# Design review: a minibinder for Escherichia coli protein uvp1

The target is protein uvp1 from Escherichia coli, and the sequence used may represent one domain of it. Its site is mostly helical and has two parts: a hydrophobic surface edged with charged residues, and an arginine-bearing helix near the C-terminus. The 73-residue binder covers the first with helices 1 and 2 and the second with helices 3 and 4.

Target sequence: MIIGYARKSTHLQDVTHQVDELTKAGCEQIYHEQISRGGSKRAKNGAPELENCLKALREGDTLVVWALDRLGGSLSQVITLLDDLKKRGITFIAIKDRIDTSAPVIGEIYTHLMAIFSNFERNRNIERTRSGLAAARARGRVGGRKPSLSEDDINEMKILLADPEMTVGAVAKRFNVSRMTIYRYTTKGNHSEKINDE

Starting binder: SEDEEYALLTMKLVLEVIEAGTMTDELISFFATLLKNSPNGAERFERFIDDAEDSLTDEQIETALKVYEKIAQ

Co-folded model of the target and the binder:
């Protein structure tokens, strides 16, 4: 069965649009959160229709939402729910985000990610998450990597990179920044402003 | 925090996909969507890649930049 879930945002017609897109996606049932009738949004701790939706889902079913953030406001909330769906054999689709956990590429990465989280949770007892995070931090930890760059600094970087004897690595070392920082500010000369002031 | 832990594990998988040379636009969008749900996700991702910089080729750094830009979007 294909089951949809919709949650109102701040836009007045947002739920209607979500319901239309969920219907177009083939949802046979659609749960949606109801707005408060009394003008007060008192009981906002839960998502009671999401809970009803999750209770209705069975192995082999598909949960469809408009966007991933309709499942929760934080990464941990979203991941916890996705892990539950994976363990229950439920396919997940987020239309706007183009996520489909049954698709070959996304499904494989989704499976790997959920396995990583499950292993992490199993080993988390008193080990705390520090064992795995410490290894990652030790491998790639550096402090003070991102000093503020002036426009004069960026212009100097571009001048230095015009010299065929200069490498991106050498310029990065000279300014005490990463190669990614150099590419971000100098690639093709046209990039999003990130850090400009001091 | 639990969000920070999940973000780090997600970024570790991003790095593995970059290192394997199998990153696609679809995967970039998937990872970026997840990491947007984390506060300061783009800044956190940039720091994570910077910490791994010495093991990455220029092409891999450029792939990581695409992920960064999608998170920051």
């Amino acid at each position: 069965m294909i089951i949809g879930y919709a949650r109102k945002s701040t836009h007045l017609q947002d739920v209607t649009h979500q319901v239309d897109e969920l219907t177009k996606a083939g949802c046979e049932q659609i749960y949606h959160e109801q707005i408060s009738r009394g003008g007060s949004k008192r009981a906002k701790n839960g998502a009671p229709e999401l809970e009803n939706c999750l209770k209705a889902l069975r192995e082999g079913d598909t949960l469809v939402v408009w966007a991933l953030d309709r499942l929760g406001g934080s990464l941990s909330q979203v991941i916890t729910l996705l892990d539950d769906l994976k363990k229950r054999g439920i396919t997940f689709i987020a239309i706007k985000d183009r996520i489909d956990t049954s698709a070959p590429v996304i499904g494989e990465i989704y499976t790997h990610l959920m396995a990583i989280f499950s292993n992490f949770e199993r080993n988390r007892n008193i080990e705390r998450t520090r064992s795995g995070l410490a290894a990652a931090r030790a491998r790639g930890r550096v402090g003070g990597r991102k000093p503020s760059l002036s426009e004069d600094d960026i212009n100097e970087m571009k001048i230095l990179l015009a010299d065929p004897e200069m490498t991106v690595g050498a310029v990065a070392k000279r300014f005490n920044v990463s190669r990614m920082t150099i590419y971000r500010y100098t690639t093709k000369g046209n990039h999003s402003e990130k850090i400009n002031d001091e | 925090s639990e969000d920070e832990e999940y973000a780090l594990l997600t970024m570790k998988l991003v790095l593995e996909v970059i290192e394997a040379g199998t990153m696609t636009d679809e995967l970039i969008s998937f990872f970026a969507t997840l990491l947007k749900n984390s506060p300061n996700g783009a800044e956190r991702f940039e720091r994570f890649i910077d910490d791994a910089e010495d093991s990455l080729t220029d092409e891999q750094i450029e792939t990581a930049l695409k992920v960064y830009e999608k998170i920051a979007q």

All structures here are predictions, and the binding outcomes are computed from their interfaces rather than measured. Each variant is built on and compared with the incumbent, the best design so far. Swaps always refer to binder residues.

## The target's C-terminal helix

E46->H leaves predicted binding about the same. The glutamate lies against target M180 and forms a salt bridge with R184. Histidine keeps the M180 contact and hydrogen-bonds to target T181 and R184, perhaps an even trade of polar interactions. The starting design remains the incumbent.

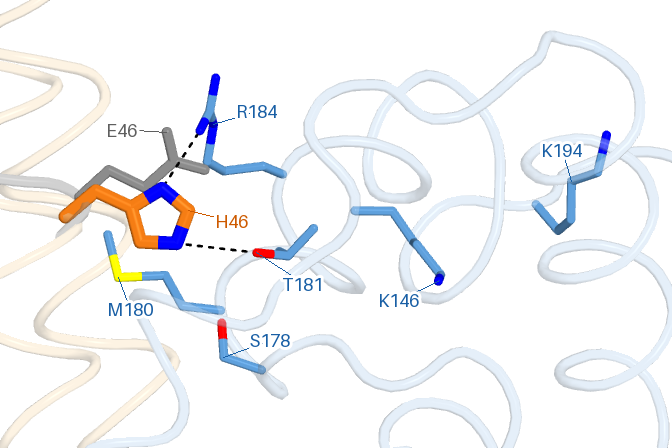
E46->H is shown with target M180, T181 and R184, with the old side chain gray, the new one orange and target residues blue. In every panel, a dashed line is a polar contact in that particular model; the text follows the consensus of the predictions, so the two can differ.

With T57->D + D58->I, predicted affinity holds level. Binder position 57 has little contact in either form. Position 58 gives up its salt bridge to target R179 and rests against Y183, I195 and N196, so new packing may offset the lost charge pair. Neither swap is kept.

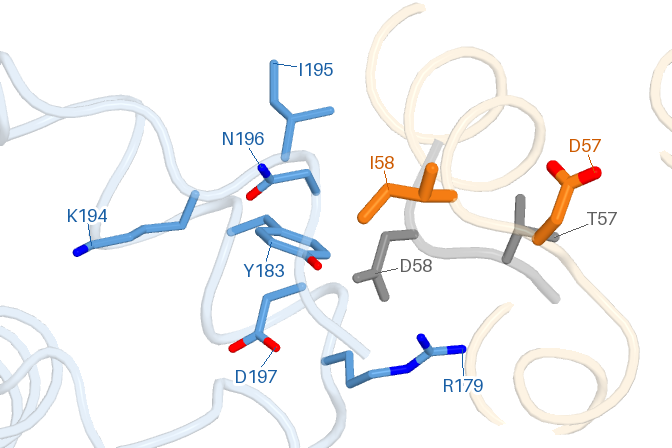
T57->D + D58->I appears with target R179, Y183, I195 and N196.

T33->A + E46->H + E62->K is expected to be a stronger binder and becomes the incumbent. Binder A33 still meets target L68 and D97 but no longer reaches I99. H46 trades its predecessor's salt bridge for a hydrogen bond to target R184, while K62 lies against target Y183, which the glutamate only grazed. Lysine's long hydrocarbon stem suits an aromatic neighbour, but the credit cannot be assigned, and E46->H alone makes little difference.

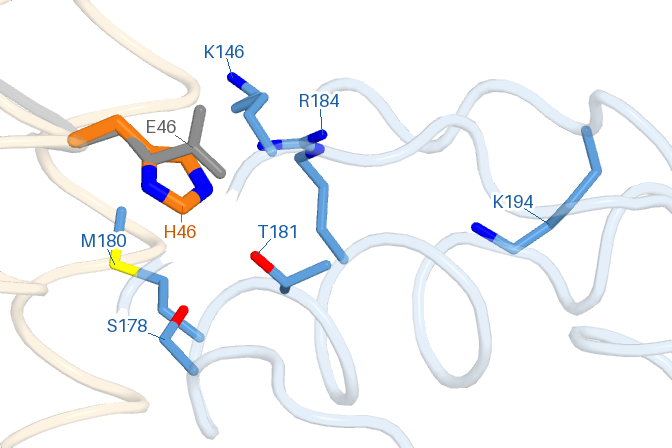
E46->H is drawn among target S178, M180, T181 and R184.

## Binder helix 1 and the surface around target E121

Predicted affinity falls sharply for Y6->E + H46->E + E53->D, and the variant is dropped. Binder Y6 spans target L75, S76, F117 and F120 and hydrogen-bonds to E121, whereas glutamate only brushes S74 and L75. The binder shifts, and its E5 loses target F120 and R124. Salt bridges from binder E46 to target R184, and from binder D53 to target R145 and R179, do not rescue it. A charge on this partly hydrophobic surface is a plausible cause, though no swap is isolated.

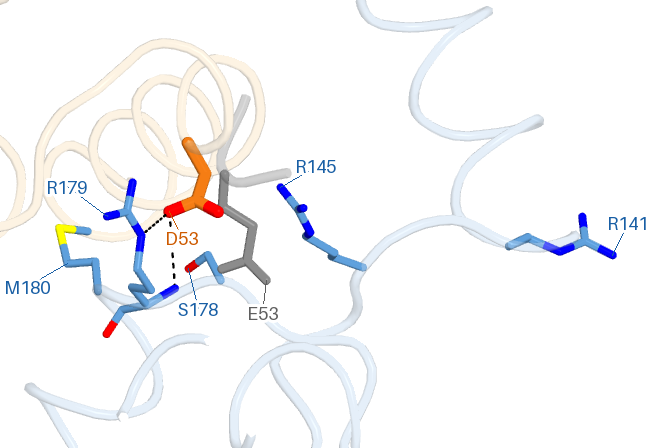
E53->D is shown beside target R145, S178 and R179.

Y6->E + L13->A is also expected to be a far weaker binder, so the incumbent stays. The pose shifts again, with binder E6 hydrogen-bonding to target S74 and S76 but sitting near the like charge of E121. At binder position 13, leucine's contacts with target H112, L113 and I116 give way to alanine against F117. The shared Y6->E is the natural suspect in both falls, although the smaller side chain at 13 may contribute here.

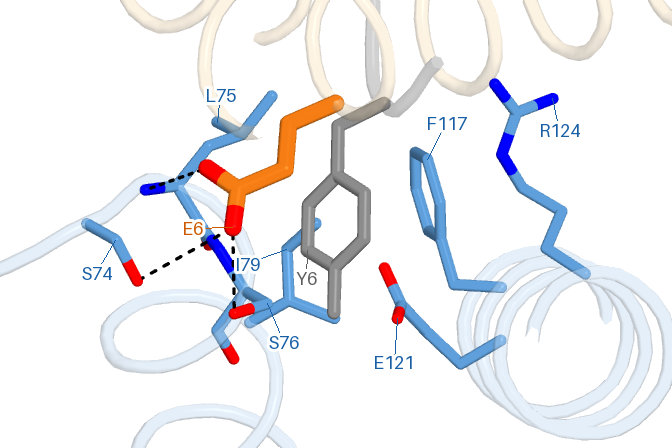
Y6->E appears with target S74, L75, S76 and E121.

For E2->R + S38->A, predicted binding is stronger, and both swaps carry forward. Arginine replaces a like-charge approach to target E121 with a salt bridge, though it sits near the positive target R124. Binder position 38 only skims target L75 before and after. The charge reversal is the more visible change, but its effect is not separated from the alanine's.

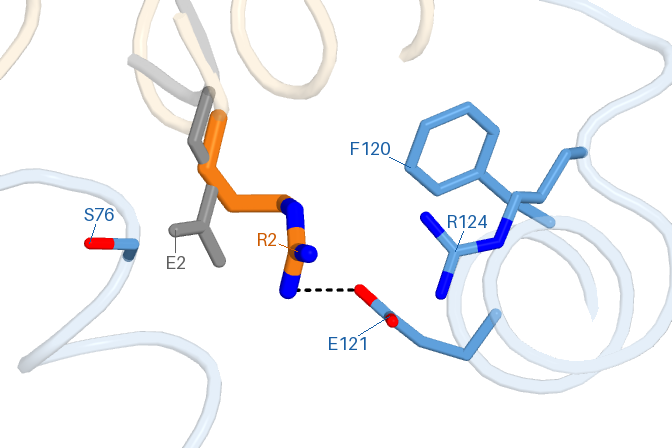
E2->R is drawn with target S76, F120, E121 and R124.

Y6->S makes no appreciable difference to predicted affinity and is not adopted. Serine stays against target L75 and S76 but loses I79, F117, F120 and the hydrogen bond to E121. The ring therefore seems dispensable in this incumbent. That suggests the earlier falls owe more to the introduced glutamate, or its companion swaps, than to removing tyrosine.

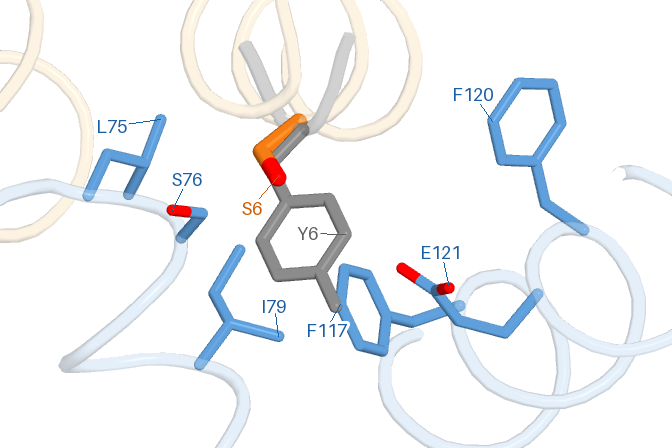
Y6->S is shown among target L75, S76, I79, F117, F120 and E121.

## The rim and the patch around target L68

Predicted binding is essentially unchanged by L8->T + D51->M + D54->Y, which is set aside. None of the original residues has a lasting target contact, and afterwards only binder M51 brushes target R141. These positions probably lie too far out to matter much.

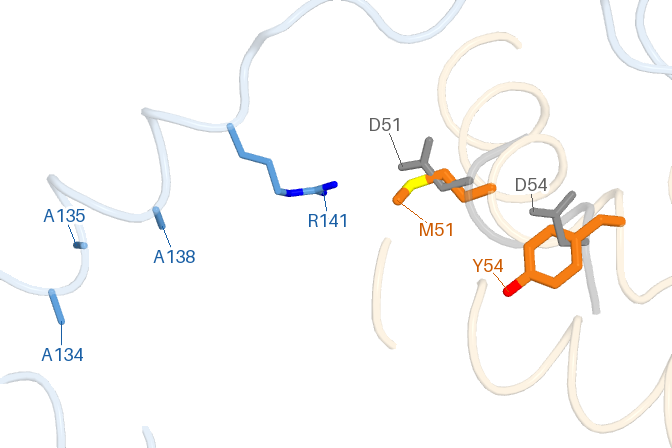
D51->M + D54->Y appears with target A134, A135, A138 and R141.

With N37->L, predicted affinity rises slightly, making this variant the incumbent. Position 37 keeps its contact and backbone hydrogen bond with target L75, and leucine also reaches target L68, D69 and V78. The gain belongs to this single swap, and likely comes from fitting a nonpolar side chain among mostly nonpolar neighbours.

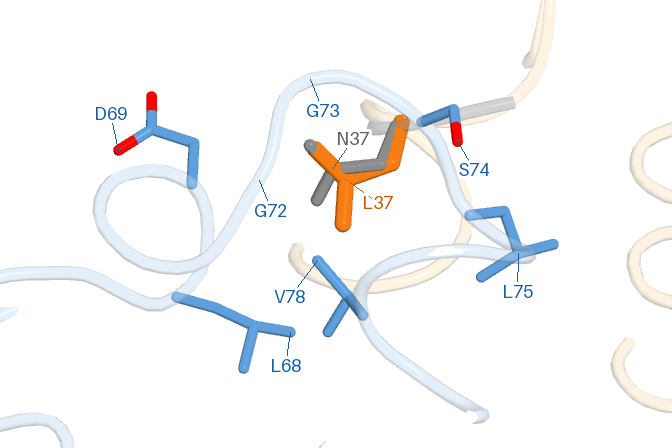
N37->L is drawn with target L68, D69, L75 and V78.

The reversion R2->E + A33->T is expected to bind about as well as the incumbent, which keeps R2 and A33. The salt bridge to target E121 disappears, while threonine meets target L68 and D97 just as alanine does. Both reverted residues arrived in improved variants, so this cautions against crediting either for those gains.

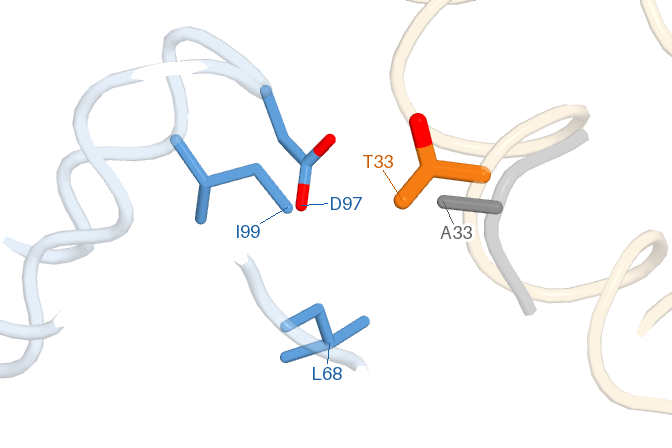
A33->T is shown beside target L68, D97 and I99.

D51->Y leaves predicted affinity where it is and is not retained. Aspartate has no consistent target partner, and tyrosine merely grazes target R139. As with methionine, extra bulk here seems to find little to hold.

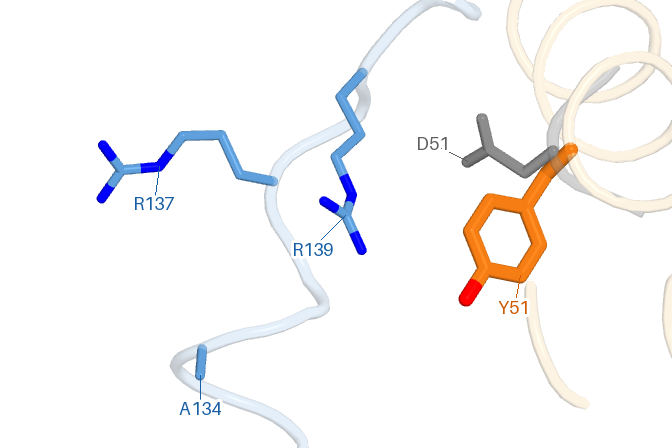
D51->Y appears with target A134, R137 and R139.

## Side-chain size across both patches

E5->W + L34->W + I61->Y yields similar predicted binding, and the incumbent stands. Binder position 5 touches target F120 either way. Binder W34 extends beyond target L68 and L75 to I79, L82, Y110, L113 and F117. Meanwhile, Y61 loses the isoleucine's seat on target R179, M180 and Y183. A gain in one patch may cancel a loss in the other, but the swaps are not tested separately.

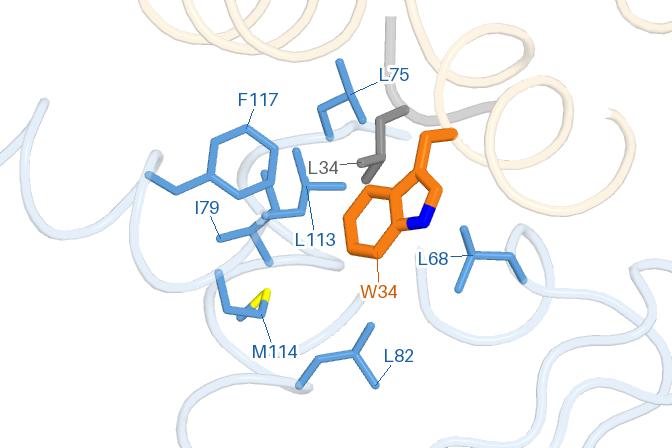
L34->W is drawn among target L68, L75, I79, L82, L113 and F117.

Predicted affinity hardly moves with A38->Y + H46->S, so neither swap carries forward. Binder position 38 stays marginal, now skimming target R141 instead of L75. Serine at 46 loses the histidine's packing against target M180, T181 and R184 but still hydrogen-bonds to R184, suggesting that a small polar residue can serve.

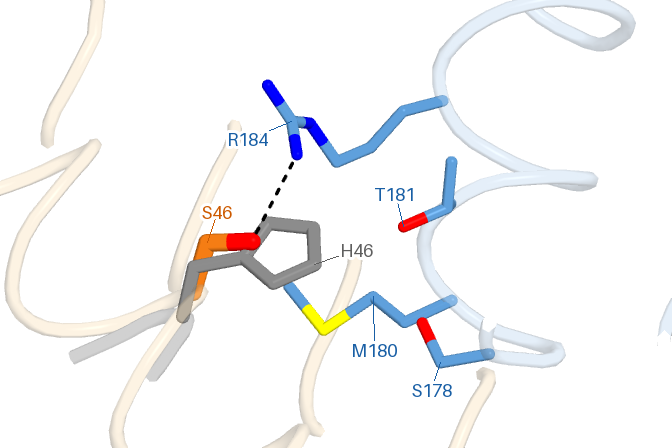
H46->S is shown with target S178, M180, T181 and R184.

S29->Y + D50->Q + I61->F is roughly level with the incumbent in predicted binding and does not replace it. Position 29 exchanges a hydrogen bond to the target D97 backbone for contact with D97 and R98 and a hydrogen bond to R98. Binder Q50 largely lets go of target S178. Unlike the earlier tyrosine, F61 preserves the contacts with target R179, M180 and Y183, so a ring can apparently fit there.

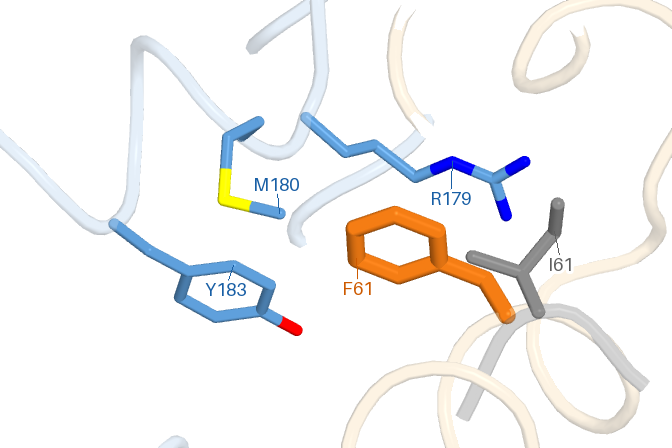
I61->F appears beside target R179, M180 and Y183.

## The whole interface

The best design carries E2->R + T33->A + N37->L + S38->A + E46->H + E62->K. Its predicted binding is far stronger than the starting design's, and its interface is modelled with confidence.

Final binder: SRDEEYALLTMKLVLEVIEAGTMTDELISFFAALLKLAPNGAERFHRFIDDAEDSLTDEQIKTALKVYEKIAQ

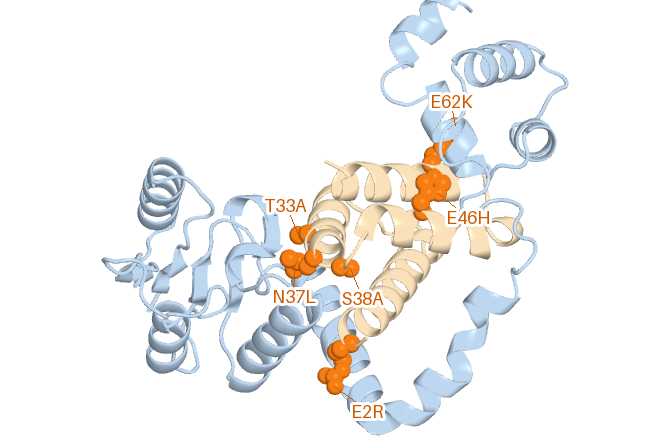
The final complex shows the target in pale blue and the binder in pale orange, with side chains that differ from the start as orange spheres.

On the hydrophobic surface, the predictions favor nonpolar coverage. Binder L9, L13, L27, F30 and F31 cover the target stretch from V105 to F120, although none is varied alone. Binder L34 and L37 meet target L68 and L75, and leucine at 37 provides the only gain, a slight one, traced to a single swap.

At the target's C-terminal helix, the favored design sets binder I49, I61 and L65 against target M180, and binder K62 against target Y183. Acidic binder E53 and D58 pair with target R179, though D58 appears replaceable. Position 46 accepts several polar side chains that reach target R184.

The predictions argue against glutamate at binder position 6, where tyrosine and serine both serve, and for caution in shrinking L13, though both warnings rest on combined swaps. Arginine at position 2 complements target E121 without appearing essential, and added bulk at binder positions 38, 51 and 54 brings no evident gain in predicted affinity.